The target was a YpoC family protein from Robertmurraya. Its site was a mostly helical surface with adjoining loops, where aromatic side chains lay among charged and polar ones.

Target sequence: MRKNDIQNGFLEWKTIEGRLGELIRIREKQETALLMDKGLSLFYKQLLLVNNMEPNLENKALKELKIKPINVEERLSFIQGRQGSFHSFKQLVELFKELEKQYAKKASLEKF

The starting design was a helical minibinder of 64 residues: MSEEERQEEYVDRSLSEYIFMAEQGEITPEDAEDLLEFVASLSERFRDKVEEARRRLEEIFRRQ

Backbone model:
């Protein structure tokens, strides 16, 4: 059940990423910022799920997470401040890729 | 590898990637400035790298 929820979150991100890619190509900033906010919320949820935690904001200091991208707090803070920017979109794409890679490594080790 | 070394590799990769994208005409000066501001916020030890990258980016944009 939890593994299914984690996979569904990464699939949902792929849909959001595709829409964002189109908005970024035409330099649309207002809809990009709104959709980036949705992607950011999804990332926080995924981050907690991958760390076996309840997907809600009350649960966490990000410093305590064992599975997280490098500089995650700084990168998320920047994205929150500039949700319409190309740099923020690129960062969010990278954050999801890095988290998924670490989750795949964790899942592989648990099979032993 | 230490966290400092991982962070420096992240910074080097990011700066190189943005310079490449600027050379290809794929980003604006605003896009490049967002990265430079972010890298500067990570640590003062990256100040020289940020300055060098800014000079290279300004030259690239000037020619466009």
């Amino acid at each position: 059940m939890r593994k299914n929820d984690i996979q569904n979150g990464f699939l949902e991100w792929k849909t959001i990423e595709g829409r964002l890619g189109e908005l970024i190509r035409i330099r649309e900033k207002q809809e990009t910022a709104l959709l980036m906010d949705k992607g950011l919320s999804l990332f926080y949820k995924q981050l907690l799920l991958v760390n076996n935690m309840e997907p809600n904001l009350e649960n966490k200091a990000l410093k305590e997470l064992k599975i997280k991208p490098i500089n995650v707090e700084e990168r998320l803070s920047f994205i929150q401040g500039r949700q319409g920017s190309f740099h923020s979109f690129k960062q969010l794409v990278e954050l999801f890729k890095e988290l998924e890679k670490q989750y795949a490594k964790k899942a592989s080790l648990e099979k032993f | 590898m230490s966290e400092e070394e991982r962070q420096e590799e992240y910074v080097d990769r990011s700066l190189s990637e943005y310079i490449f994208m600027a050379e290809q005409g794929e980003i604006t000066p605003e896009d490049a400035e967002d990265l430079l501001e972010f890298v500067a916020s990570l640590s003062e030890r990256f100040r020289d790298k940020v300055e060098e990258a800014r000079r290279r980016l300004e030259e690239i944009f000037r020619r466009q």

On the target, F86, H87 and K90 formed one part of the site, E74, R75, F78 and R82 another, and the loop residues I70 and N71 a third. The binder met them with its first two helices and the connecting loop. All structures and outcomes described here were computed, and experiments might show something different. Each mutant was made from the best design so far, called the baseline, and compared with it.

The first replacement, I27→W, lay in the binder's connecting loop, where isoleucine rested against target F86. The mutant ranked far worse. It could not be placed on the target with confidence, so its contacts were unknown. The indole ring may have been too bulky for the space beside F86.

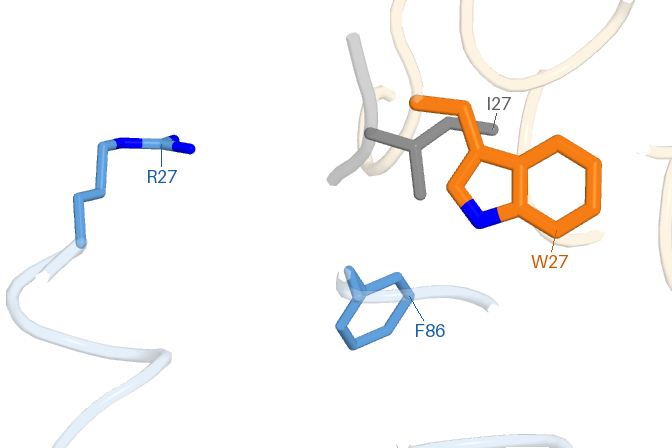
I27→W near target R27 and F86, with the old side chain in gray, the new one in orange and target residues in blue. Each close-up shows one of several predicted models, with close polar atoms joined by dashes; some don't hold up in repeat predictions, and the text doesn't count them.

R6→E reversed a charge in the binder's first helix, at a residue that only grazed target I70. The replacement was predicted to be neutral and was not kept. Glutamate made the same marginal contact, suggesting that charge mattered little here.

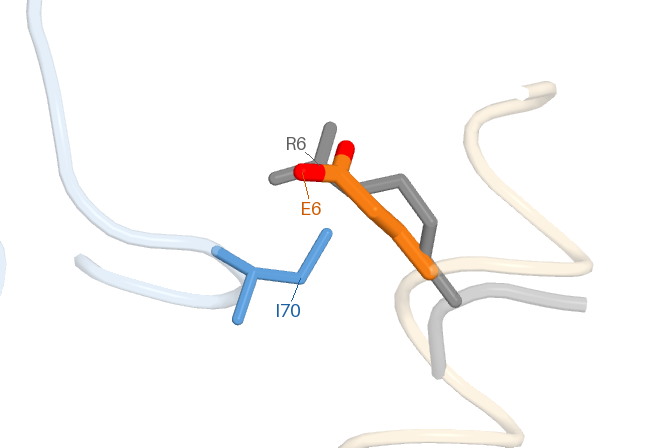
R6→E beside target I70.

Y10→S removed a first-helix ring that lay against target R75 and hydrogen-bonded through its hydroxyl to target Q91. The modelled interface deteriorated. Serine merely brushed target I70 and N71, and binder L42 lost its contact with N71. Although serine also carries a hydroxyl, it probably lacked both the reach and the broad packing surface of tyrosine.

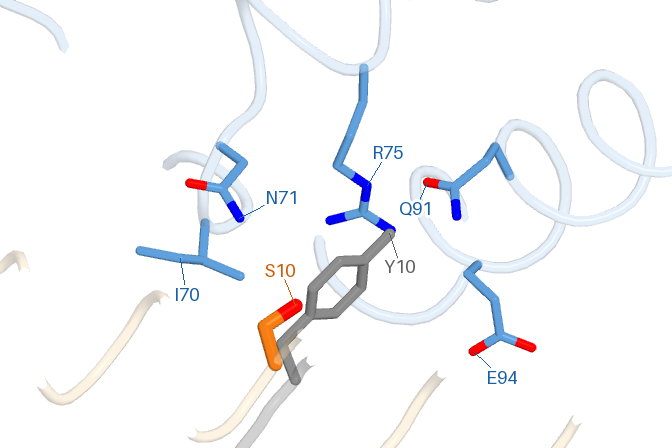
Y10→S with target I70, N71, R75, Q91 and E94.

In R13→Q, the replaced first-helix arginine had no persistent contact with the target. The ranking hardly moved, and the baseline stood. Glutamine found no partner either, as might be expected of a position outside the interface.

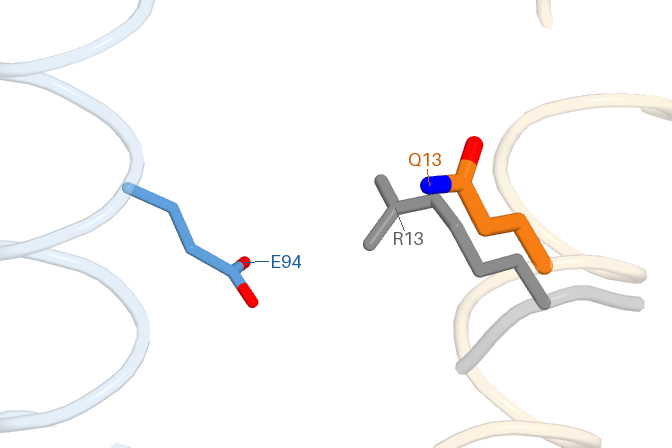
R13→Q with target E94.

Q7→T altered the first-helix residue that hydrogen-bonded to target N71. Predicted affinity increased, and this mutant became the baseline. Threonine preserved the hydrogen bond and also packed against N71. The benefit plausibly came from adding close contact to an existing polar interaction.

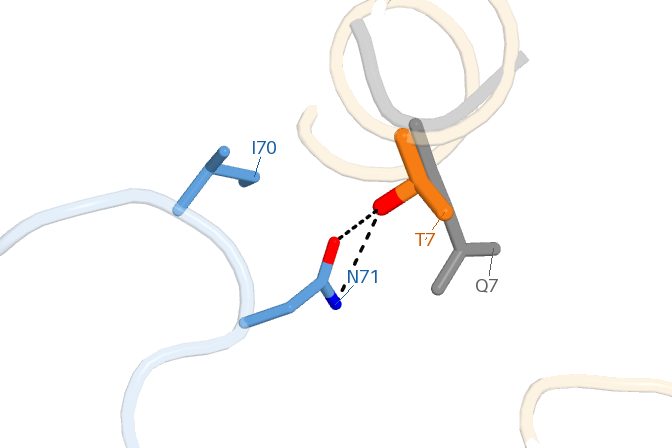
Q7→T beside target I70 and N71.

S14→V put a branched, nonpolar side chain in place of a first-helix serine that had no regular target partner. It was predicted to be deleterious. Valine did not engage the target itself, although binder F38 gained contacts with target H87 and Q91. Those gains did not explain the result; valine may have crowded the binder's own helices.

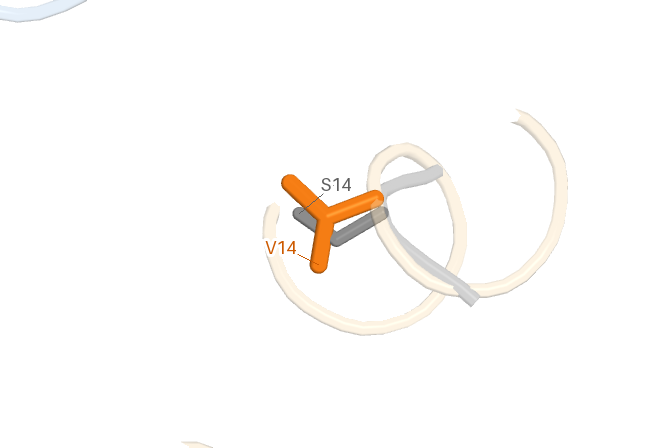
S14→V, with no target residue near enough to be drawn.

In the second helix, L35→A shortened a side chain that leaned on target H87. This mutant ranked better and was carried forward, so the baseline now held T7 and A35. Alanine still touched H87, binder F38 now reached it too, and the starting design's hydrogen bond from binder D34 to target S85 reappeared. The smaller residue probably let its neighbours settle more closely around the histidine.

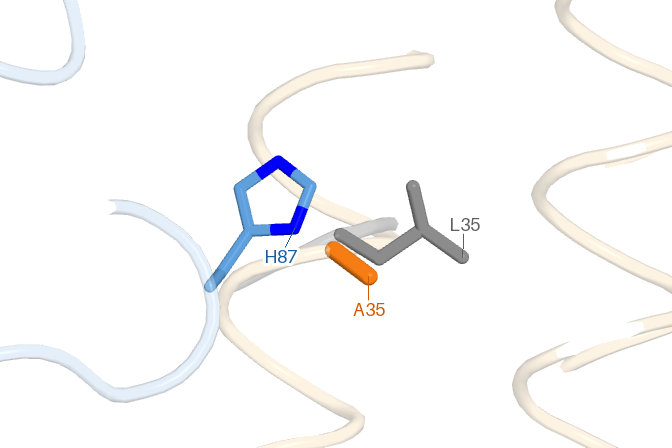
L35→A against target H87.

I27→L exchanged the loop residue resting on target F86 for its isomer. The modelled interface deteriorated sharply. Leucine still met F86, but binder Y18 lost its packing against target F86 and K90, and binder D31 lost a salt bridge that it made to target R27 in the baseline. A new hydrogen bond from binder Y10 to target R75 and a contact between binder F38 and target Q91 did not compensate. Since size was unchanged, moving the branch point away from the backbone was the likely disturbance.

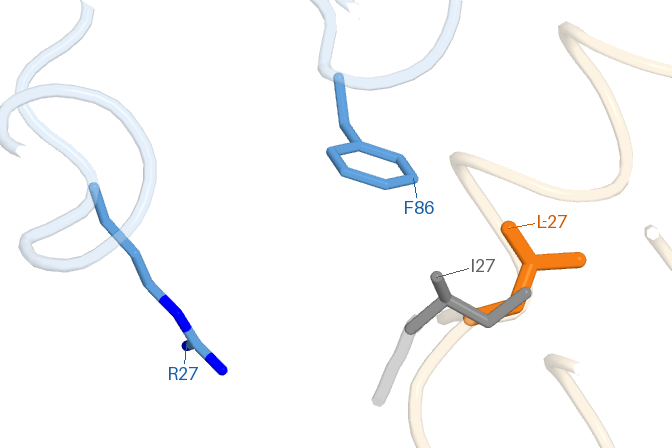
I27→L near target R27 and F86.

The mutant T7→E/Q24→R/A35→V combined three replacements. In the baseline, T7 touched and hydrogen-bonded to target N71, Q24 in the first helix had no lasting target contact, and A35 lay against target H87. The combination was predicted to be damaging. E7 and V35 kept their predecessors' contacts, and R24 made none. Binder Y10 gained contact with target I70 and a hydrogen bond to target R75, while binder R6 left I70 and binder D34 lost its bond to target S85. Renewed crowding at position 35 was a possible cause, but the three effects could not be separated.

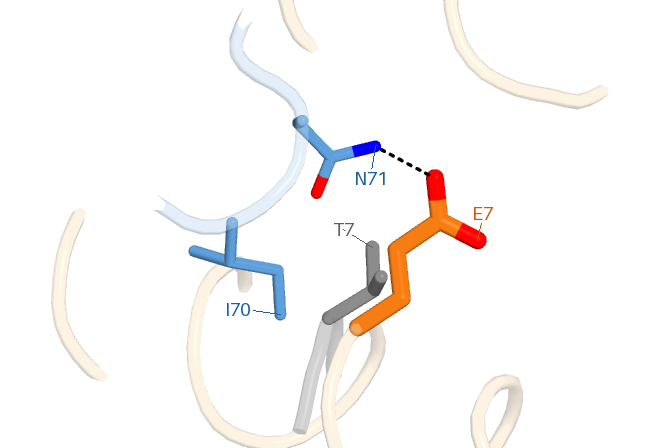
T7→E beside target I70 and N71.

A35→S added a hydroxyl to the binder methyl group that touched target H87. Predicted affinity decreased greatly. Serine stayed against H87 and even hydrogen-bonded to it, but the bond from binder D34 to target S85 disappeared, as did the packing of binder Y18 on target F86. A polar group entering an interface must give up water, and the new bond may have repaid neither that cost nor the disturbance around it.

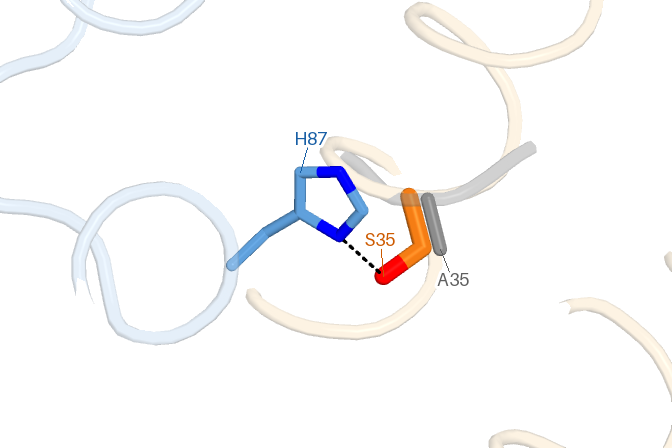
A35→S against target H87.

D31→S removed a second-helix carboxylate from a residue that paired with target R27 and lay against target F86. The replacement was predicted to be strongly deleterious. Serine retained the F86 contact without the salt bridge. Binder Y18 also parted from target F86 and K90, and binder D34 lost its hydrogen bond to target S85. The charge pair thus seemed to help position this whole part of the binder.

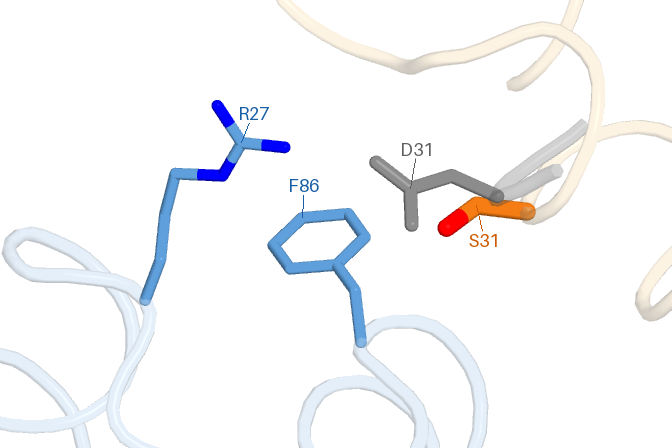
D31→S with target R27 and F86.

E51→A fell in the binder's third helix, where the glutamate had no consistent contact with the target. It was predicted to be tolerated, with no gain, and was not adopted. Alanine likewise stayed clear of the target, which presumably accounted for the indifference.

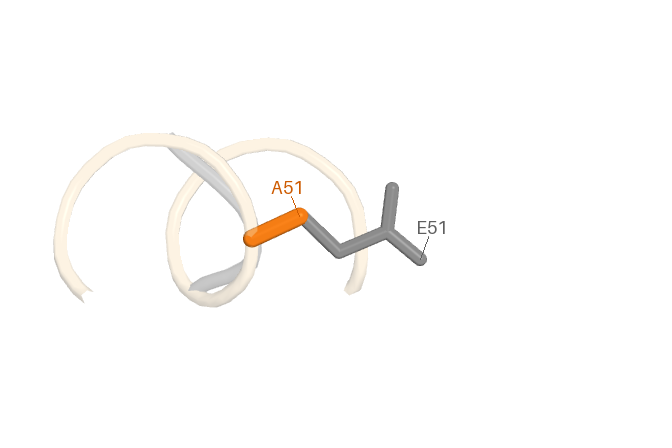
E51→A, with no target residue within drawing distance.

F38→Y added a hydroxyl to a second-helix ring that lay among target E74, R75, F78 and H87. The mutant ranked far below the baseline. Tyrosine kept the last three contacts, but neither it nor binder L42 packed against E74 any longer. The site may have offered too little room, or no suitable partner, for a polar group at the tip of the ring.

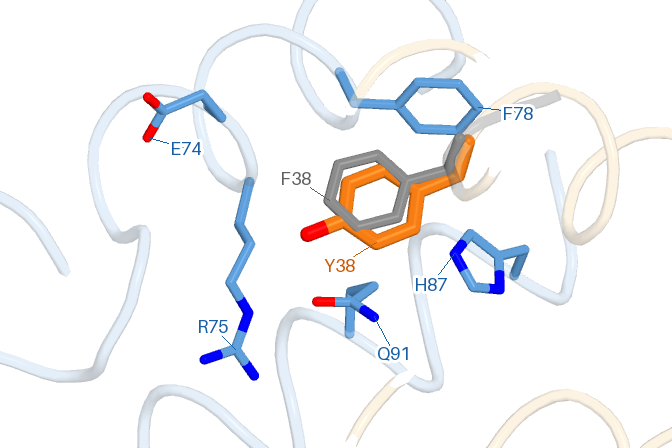
F38→Y among target E74, R75, F78, H87 and Q91.

D34→E lengthened a second-helix acid that formed a salt bridge with target R82, hydrogen-bonded to target S85 and touched target H87. Predicted affinity was essentially unchanged, and aspartate was retained. Glutamate kept the S85 and H87 interactions but not the salt bridge. Elsewhere, binder Y10 reached target I70 and binder F38 left H87. This particular charge pair appeared dispensable, or its loss was offset.

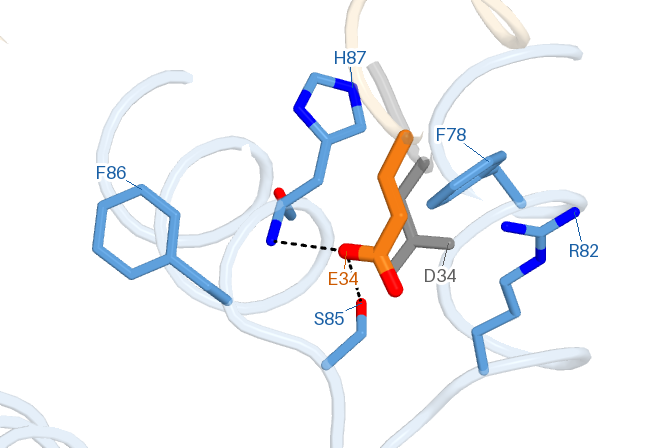
D34→E with target F78, R82, S85, F86 and H87.

E9→M/S16→A/I27→V changed two first-helix residues that had no stable target contacts, along with the loop isoleucine on target F86. The modelled interface improved, and all three replacements entered the baseline. Valine still rested on F86, M9 and A16 remained unengaged, and binder F38 lost its contact with target H87. Valine preserves isoleucine's branching next to the backbone in a smaller volume, while methionine and alanine both suit helices. Either effect could have helped, and this mutant did not distinguish them.

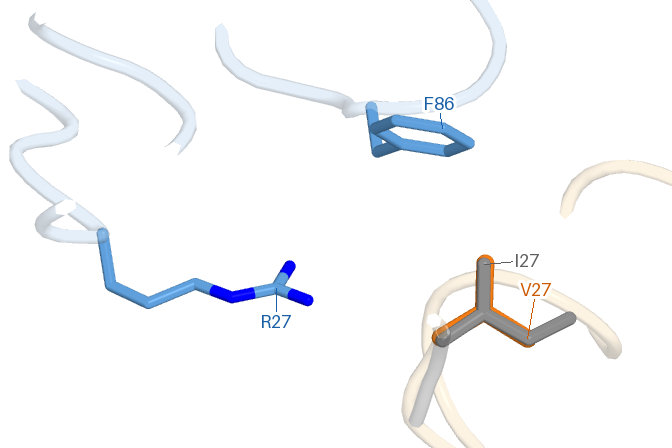
I27→V near target R27 and F86.

R6→M removed the charge from a binder residue that by now packed against target I70. The mutant ranked level with the baseline, which kept its arginine. Methionine made the same contact, so the hydrocarbon portion of the side chain was probably what I70 used.

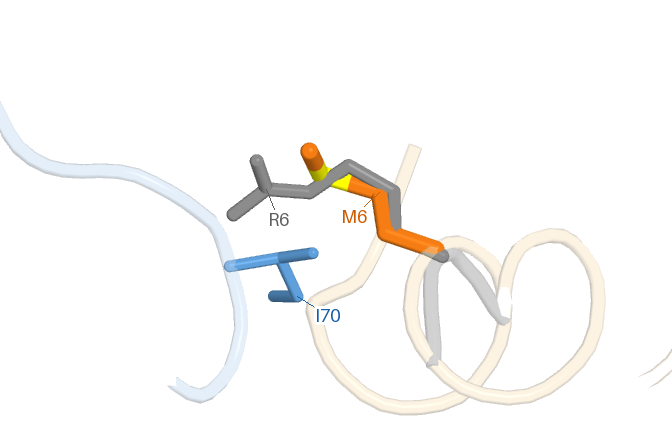
R6→M beside target I70.

A16→S restored the original residue at a binder position where alanine had no sustained target contact. The reversal was predicted to be neutral, and alanine stayed. Serine was equally unengaged, although neighbouring binder E17 gained packing against target K90. The earlier gain from three replacements therefore more likely came from M9, V27 or both.

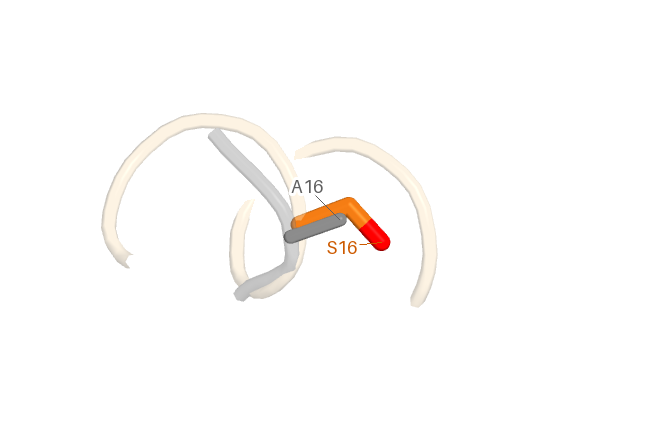
A16→S, with no target residue close enough to appear.

T7→E, now made alone, replaced the threonine that touched and hydrogen-bonded to target N71. The modelled interface was about as good as before, and the baseline was unchanged. Glutamate kept both interactions. Binder Y10 gained contact with target I70 as binder E3 and R6 lost it, and a salt bridge between binder E30 and target K29 opened. Packing and bonding to N71 together seemed to matter more than side-chain length. The result also pointed toward R24 or V35 as the liability in the earlier combination, although that had been built on a different baseline.

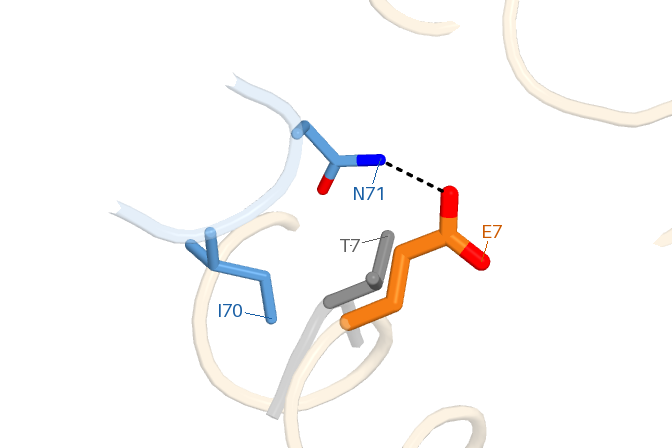
T7→E with target I70 and N71.

F38→Y was made again in the current baseline, where the phenylalanine contacted target E74, R75, F78 and Q91. It was predicted to be severely damaging. Tyrosine lay against target R75, F78 and H87, giving up E74 and Q91, and binder T7 no longer packed on target N71. The E74 contact was lost in both backgrounds, supporting the inference that the hydroxyl shifted the ring from its preferred seat.

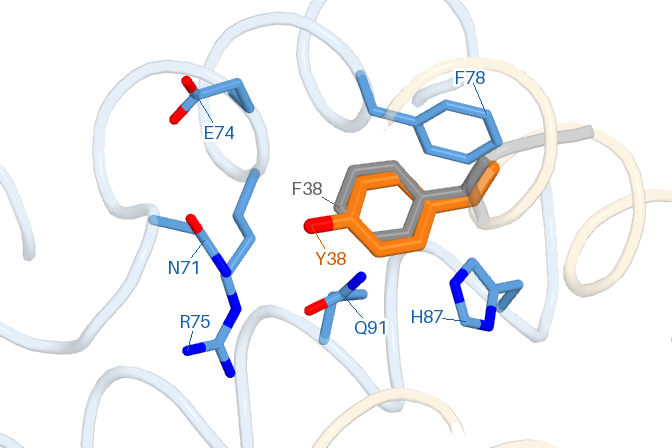
F38→Y among target N71, E74, R75, F78, H87 and Q91.

The best design overall carried Q7→T/E9→M/S16→A/I27→V/L35→A. It ranked far better than the starting design, and its interface was predicted with confidence.

Final sequence: MSEEERTEMYVDRSLAEYIFMAEQGEVTPEDAEDALEFVASLSERFRDKVEEARRRLEEIFRRQ

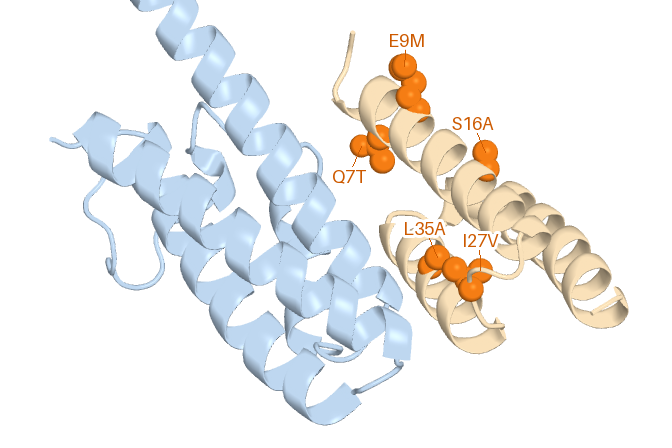
The final complex, with the target in pale blue, the binder in pale orange and the side chains that differ from the start as orange spheres.

Taken together, the predictions favored a close fit around target F86 and H87. Binder position 27 did best with a compact side chain branched next to the backbone, isoleucine or valine, although valine was seen only alongside other replacements. Position 35 favored a small, nonpolar alanine, and position 31 an aspartate able to pair with target R27. Either acid served at position 34, bonding to target S85. Binder Y18 and M21 also covered this region, and binder E17 and E37 paired with target K90 and R82, respectively, but none of these four was varied.

Across the rest of the site, the predictions favored two aromatic residues on the binder: phenylalanine at 38 against target E74, R75 and F78, and tyrosine at 10 spanning target R75 and Q91. Position 7 was best served by a residue that both touched and hydrogen-bonded to target N71, as threonine and glutamate did. Binder positions 6, 13, 16 and 51 tolerated the alternatives tried. The predictions argued against tryptophan or leucine at 27, serine at 10 or 31, valine at 14, and an added hydroxyl at 35 or 38, even where that hydroxyl formed a new hydrogen bond.